Biochemist: The target is a HEAT repeat domain-containing protein from Nocardioides sp. KC13.

Target sequence: MIATATELLGLLADESPESVRRIRHDTAPAEVWLEVLQRAPEHADTVALNKALPLTVLRVLAKSEDSRVRFAVVQKKRLSSDLLTQLATDPDEGIRLAVAEHRNTAQSTLRTLATDSWDRVRDAAERRLEDKSGS

Starting minibinder: RRRLARYLYIQAIERLYREFDSEIERRARRAERDAAAEAERREYAEFRYDIRKAYYAILDADDDDDDDDDSLRRLRARLRPYAERYERFRARQ

Structural biologist: All structures and binding effects here are computed predictions, not experimental measurements.

Biochemist: The first candidate changes the binder's glutamine 11 to glutamate and leucine 59 to tyrosine. What happens?

Structural biologist: Gln11 grazes target Val20, and Leu59 rests against target Leu49. Predicted affinity falls. Tyr59 reaches target Arg24, Leu49 and Lys51, but Glu11 finds no steady partner. Either substitution could be responsible.

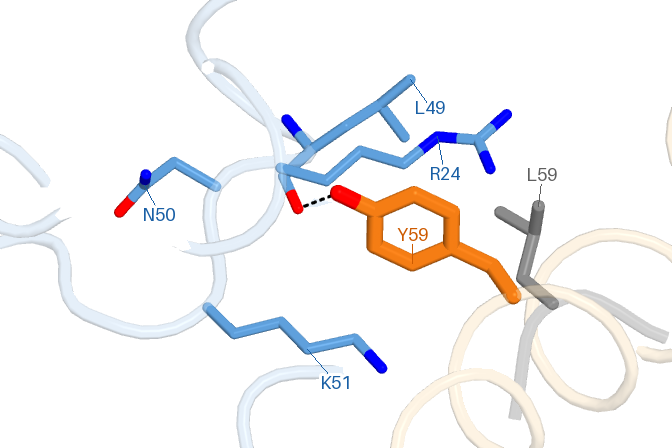
Leucine 59 to tyrosine near target Arg24, Leu49 and Lys51, with the old side chain gray, the new orange and target residues blue. Only one of the repeated predictions is pictured each time, with dashes for its possible hydrogen bonds; the text follows the consensus of the predictions, so the two can differ.

Biochemist: What about arginine 42 to phenylalanine with tyrosine 49 to tryptophan?

Structural biologist: Arg42 touches target Trp118; Tyr49 lies against target Phe71, Gly94, Leu97, Ala98 and Arg120, hydrogen bonding to Glu101. Predicted affinity hardly changes. Phe42 keeps the Trp118 contact and Trp49 covers much the same patch, suggesting that another large aromatic fits there.

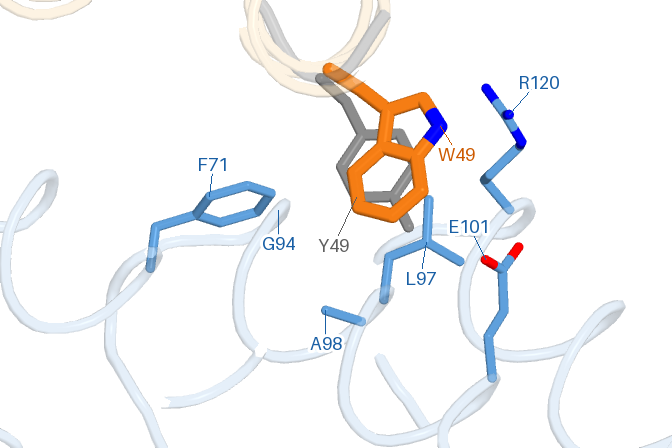
Tyrosine 49 to tryptophan among target Phe71, Leu97 and Glu101.

Biochemist: And alanine 45 to valine with glutamate 46 to serine?

Structural biologist: Both original residues touch target Trp118, and Glu46 pairs with target Arg120 near the like-charged Asp119. The modelled interaction stays about as strong. Val45 keeps alanine's partners, while Ser46 hydrogen bonds to Arg120, perhaps compensating for the salt bridge.

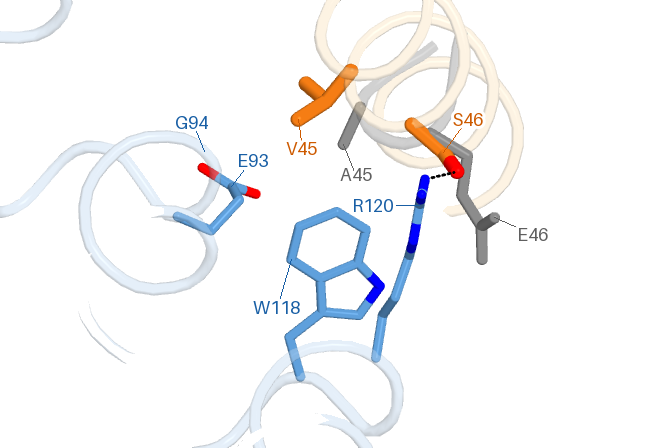
Glutamate 46 to serine and alanine 45 to valine beside target Glu93, Trp118 and Arg120.

Biochemist: Glutamate 25 to glutamine with glutamate 46 to asparagine?

Structural biologist: Glu25 skims target Ser67, and Glu46 pairs with target Arg120. Predicted affinity is essentially level. Each new amide hydrogen bonds to the same partner, but binder Arg52 loses its bond to Ser67, possibly an even trade.

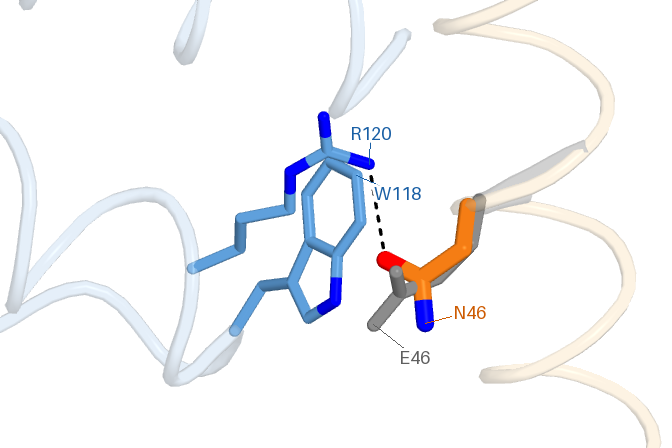
Glutamate 46 to asparagine beside target Trp118 and Arg120.

Biochemist: How about arginine 41 to asparagine, arginine 42 to valine, glutamate 46 to tyrosine and tyrosine 56 to glutamine?

Structural biologist: The first three engage target Glu93, Trp118 and Arg120; Tyr56 covers target Leu49, Phe71, Ala72 and Gln75. Predicted affinity falls sharply, with no reliable placement for the binder. Removing salt bridges and ring packing together may be too costly.

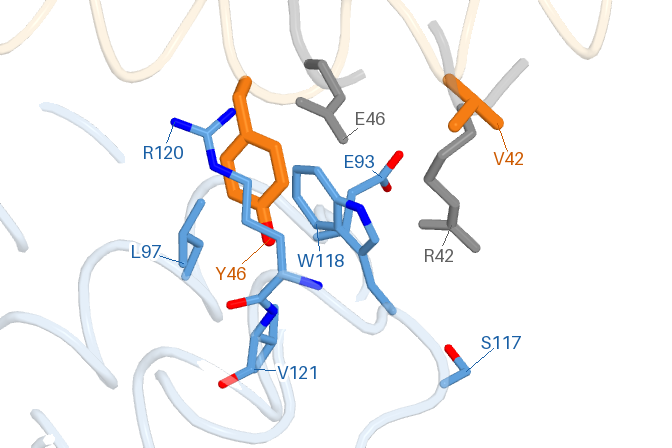
Glutamate 46 to tyrosine and arginine 42 to valine, overlaid on the baseline pose near target Glu93, Trp118 and Arg120.

Biochemist: Arginine 18 to histidine, arginine 48 to glutamate, tyrosine 49 to isoleucine and aspartate 50 to asparagine?

Structural biologist: Arg18, Arg48 and Asp50 form salt bridges with target Asp45, Asp92 and Arg120, respectively; Tyr49 covers the target's Phe71 patch. This set is predicted to destabilize the complex greatly. The geometry is uncertain, though Glu48 could repel Asp92.

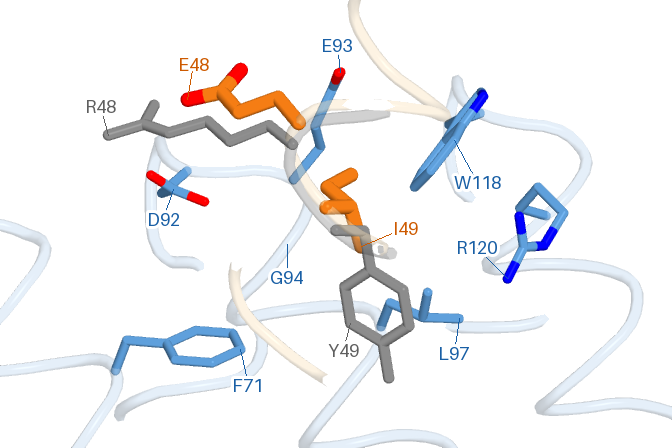
Tyrosine 49 to isoleucine and arginine 48 to glutamate with target Phe71, Asp92 and Leu97.

Biochemist: What of arginine 18 to glutamine, arginine 52 to alanine, leucine 59 to histidine and aspartate 62 to valine?

Structural biologist: The charged residues pair with target Asp45, Asp92 and Arg24, while Leu59 meets target Leu49. The predicted loss is large. No dependable arrangement emerges, plausibly because charge pairs disappear across the interface.

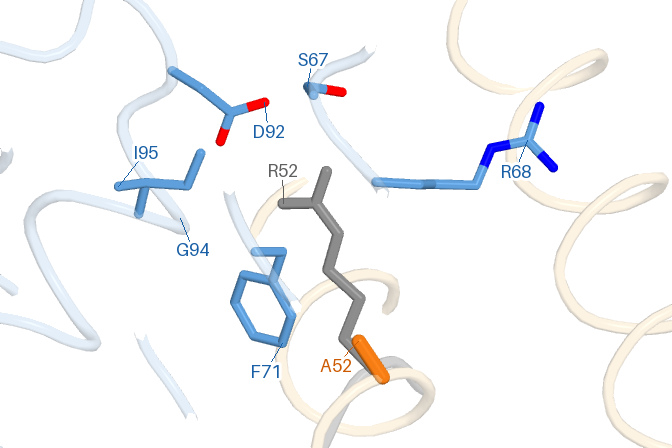
Arginine 52 to alanine near target Ser67, Phe71 and Asp92.

Biochemist: Aspartate 21 to alanine with arginine 52 to lysine?

Structural biologist: Asp21 touches target Arg68; Arg52 bonds to target Ser67 and Asp92 while leaning on Phe71. The modelled interaction gets weaker, and its geometry is unsettled. Lysine keeps the charge but lacks arginine's flat, hydrogen-bonding guanidinium, which may matter, though Ala21 could also contribute.

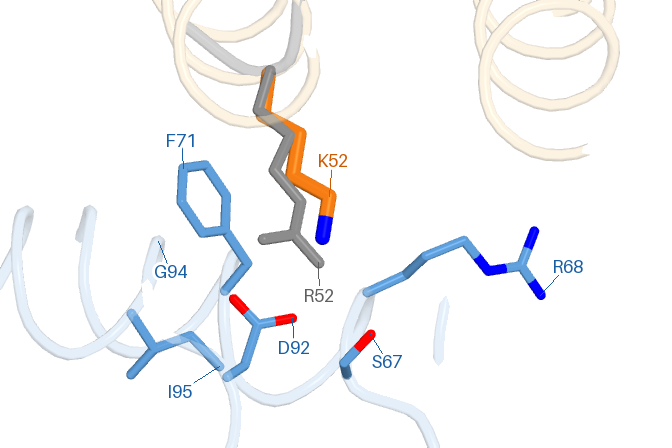
Arginine 52 to lysine near target Ser67, Arg68, Phe71 and Asp92.

Biochemist: And glutamate 46 to tyrosine, tyrosine 49 to methionine, aspartate 50 to glutamate and aspartate 60 to glutamate?

Structural biologist: The first three all contact target Arg120, and Asp60 brushes target Lys51. These substitutions are expected to reduce affinity substantially. New contacts cannot be assigned, but losing the binder's Tyr49 ring is a plausible cause.

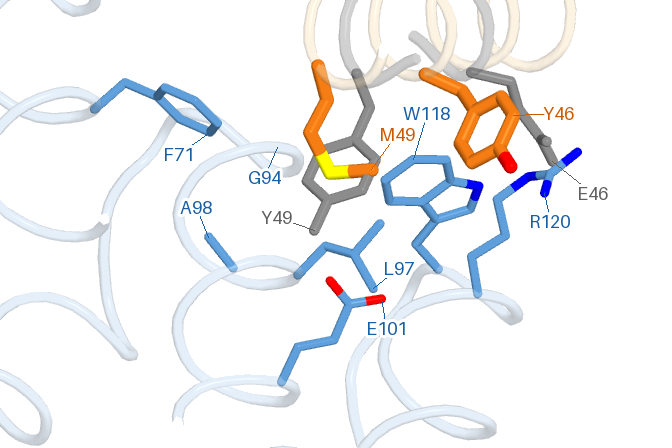
Tyrosine 49 to methionine and glutamate 46 to tyrosine with target Phe71, Trp118 and Arg120.

Biochemist: What follows from arginine 52 to glutamate with leucine 59 to tyrosine?

Structural biologist: Arg52 pairs with target Asp92, and Leu59 touches target Leu49. Predicted affinity falls steeply, leaving no trustworthy pose. The earlier Tyr59 candidate suffers less, so repulsion between Glu52 and Asp92 is the likelier cause.

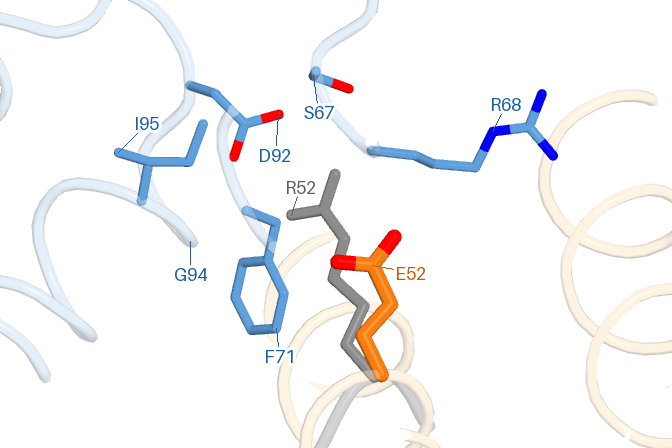
Arginine 52 to glutamate beside target Ser67, Phe71 and Asp92.

Biochemist: Arginine 42 to lysine with tyrosine 55 to aspartate?

Structural biologist: Arg42 lies against target Trp118, while Tyr55 only just reaches target Leu49. The modelled interaction gets much weaker, without a clear docking position. Those modest contacts explain little, although a carboxylate near hydrophobic Leu49 could be unfavorable.

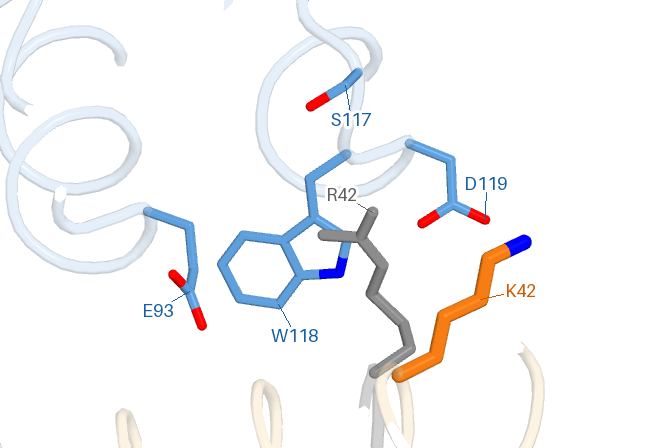
Arginine 42 to lysine near target Glu93 and Trp118.

Biochemist: How do isoleucine 10 to leucine, glutamate 46 to serine, tyrosine 56 to histidine and leucine 59 to isoleucine fare?

Structural biologist: Ile10 has no steady partner, Glu46 pairs with target Arg120, and Tyr56 and Leu59 share target Leu49. Predicted affinity rises, making this the baseline. Ser46 hydrogen bonds to Arg120, His56 sits against target Phe71, Ala72 and Gln75, and Ile59's backbone bonds to target Lys51. A smaller ring may let the helix settle differently, but no substitution is isolated.

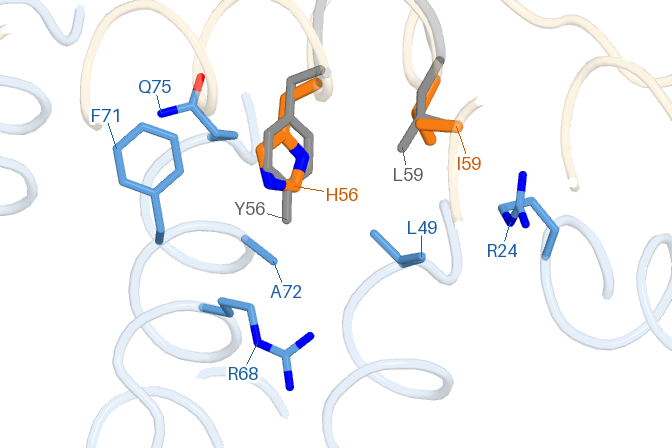
Tyrosine 56 to histidine and leucine 59 to isoleucine among target Leu49, Phe71 and Gln75.

Biochemist: From there, tyrosine 49 to glutamine and lysine 53 to arginine?

Structural biologist: Both original residues lean on target Phe71. The result is a predicted loss. Gln49 misses target Ala98 and Glu101; Arg53 pairs with Glu101 but approaches the target's positive Arg120. Reduced packing or repulsion could explain it.

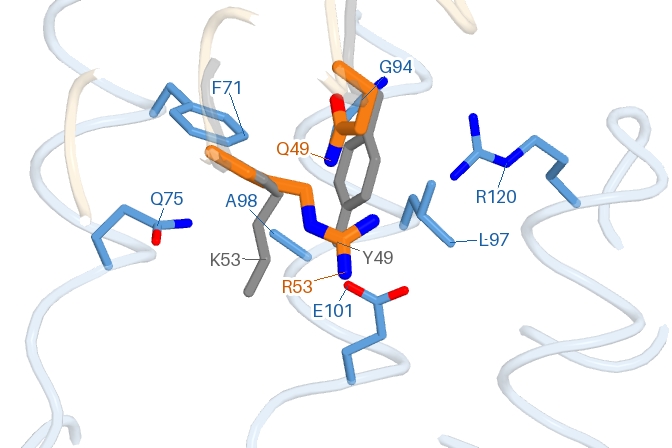
Tyrosine 49 to glutamine and lysine 53 to arginine with target Phe71, Glu101 and Arg120.

Biochemist: Tyrosine 17 to glutamine, arginine 48 to lysine, tyrosine 49 to tryptophan and aspartate 63 to lysine?

Structural biologist: Tyr49 covers its usual patch; the others lightly touch target Arg68, Ser67, His25 and Lys51. Predicted affinity falls markedly. Trp49 keeps most of the patch and Lys48 pairs with target Asp92, but Gln17 and Lys63 lack partners, and binder Arg18 loses target Asp45. Since Trp49 appears tolerated earlier, those losses may matter more.

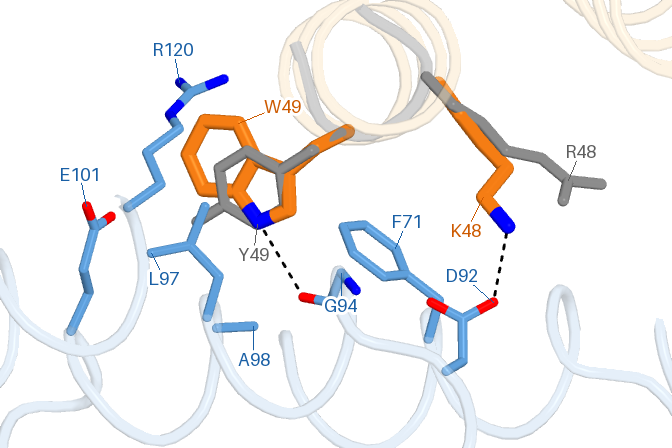
Tyrosine 49 to tryptophan and arginine 48 to lysine near target Phe71, Asp92 and Glu101.

Biochemist: What about glutamate 14 to histidine with tyrosine 55 to phenylalanine?

Structural biologist: Glu14 grazes target Leu49, and Tyr55 now rests against it. The pair is predicted to stabilize the complex and is carried forward. His14 hydrogen bonds to target Asp45 and nestles against Thr46 and Leu49; Phe55 keeps its contact. Replacing an acid near Asp45 with a hydrogen-bonding ring plausibly helps.

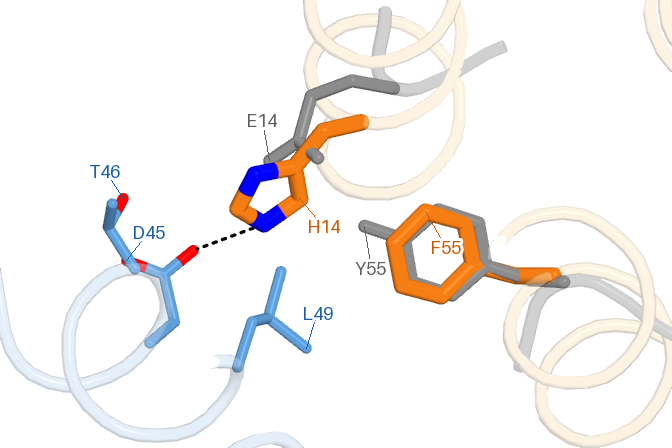
Glutamate 14 to histidine and tyrosine 55 to phenylalanine beside target Asp45, Thr46 and Leu49.

Biochemist: Arginine 26 to alanine, alanine 37 to leucine, alanine 45 to valine and aspartate 60 to glutamate?

Structural biologist: The first two lack steady target contacts; Ala45 touches target Glu93, and Asp60 now pairs with target Arg24. This set is expected to enhance affinity and joins the baseline. Val45 adds hydrophobic contact with target Trp118, while Glu60 makes only glancing contacts. Val45 also appears in a neutral candidate, so the cause is unclear.

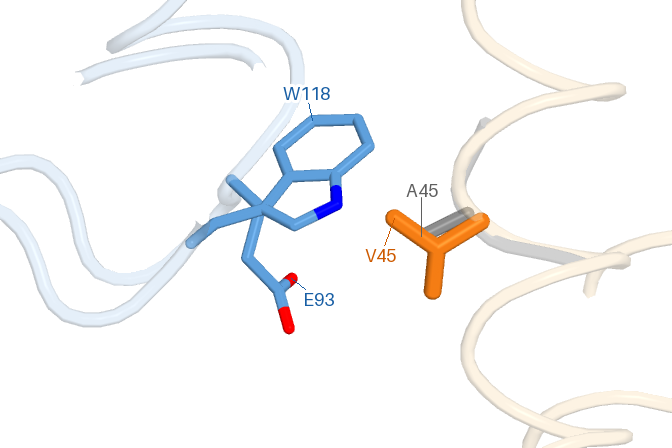
Alanine 45 to valine beside target Glu93 and Trp118.

Biochemist: And leucine 8 to alanine with arginine 76 to lysine?

Structural biologist: Leu8 touches target Pro17; Arg76, on the third helix, has no steady target partner. There is a predicted gain, and both substitutions stay. Ala8 scarcely reaches Pro17, while binder Gln11 gains contact with target Glu15. Less bulk may let the first helix adjust, though the contacts explain little.

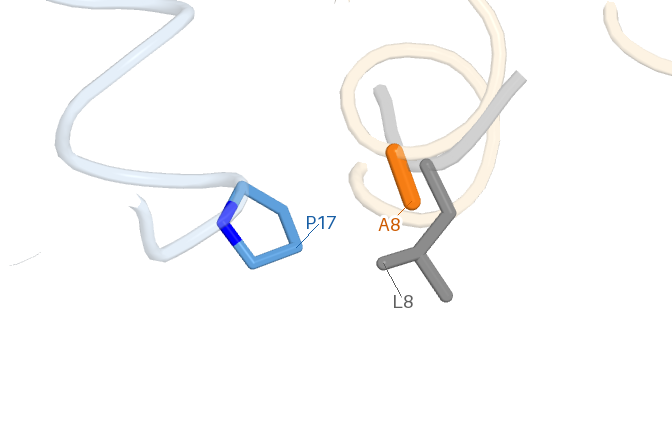
Leucine 8 to alanine beside target Pro17.

Biochemist: Leucine 4 to arginine, arginine 27 to valine, alanine 31 to leucine and arginine 42 to leucine?

Structural biologist: Leu4 meets target Glu18 and Arg21, Arg42 engages target Glu93 and Trp118, and the others lack steady contacts. The modelled interaction gets weaker. Arg4 shifts to target Pro17, Leu42 forfeits the Glu93 salt bridge, and binder Arg3 approaches target Arg21, suggesting poorer charge matching.

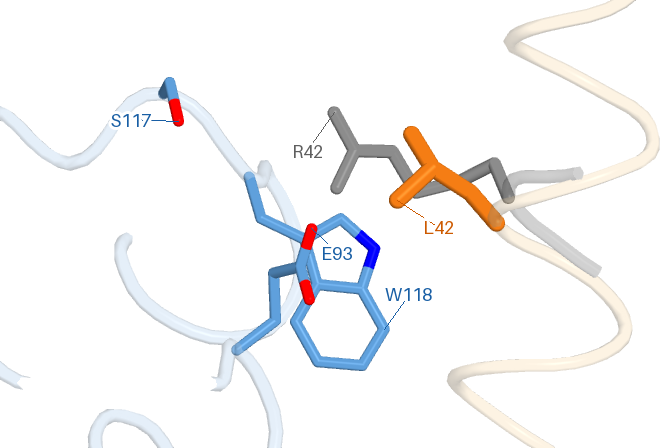
Arginine 42 to leucine near target Glu93, Ser117 and Trp118.

Biochemist: Which design is best overall?

Structural biologist: The baseline that adds Ala8 and Lys76, with a confidently modelled interface and predicted affinity far above the start: RRRLARYAYLQAIHRLYREFDSEIEARARRAERDAALEAERREYVSFRYDIRKAFHAIIEADDDDDDDDDSLRRLKARLRPYAERYERFRARQ

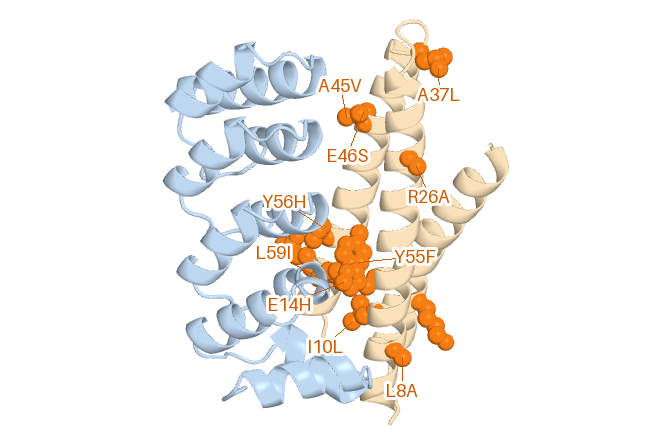
The final complex, with the target pale blue, the binder pale orange and side chains differing from the start as orange spheres.

Biochemist: What does this target want from a binder?

Structural biologist: The predictions favor a second helix with a large aromatic at 49 against target Phe71 and Leu97, and arginine at 52 linking target Ser67 and Asp92. Around these, they favor rings at 55 and 56, valine at 45 beside target Trp118, and a hydrogen-bonding residue at 46 for target Arg120. On the first helix, the favored design has a small residue at 8, Tyr7 against target Val20 and His25, and His14 and Arg18 facing target Asp45.

They also favor matched charges: binder arginines 41, 42 and 48 toward target Glu93 and Asp92, and binder acids at 50, 60 and 63 toward target Arg120, Lys77 and Arg24. Because substitutions come in groups, each preference is an inference, but the predictions argue against a nonaromatic residue at 49, replacing Arg52, aspartate at 55, and charge reversals at the interface.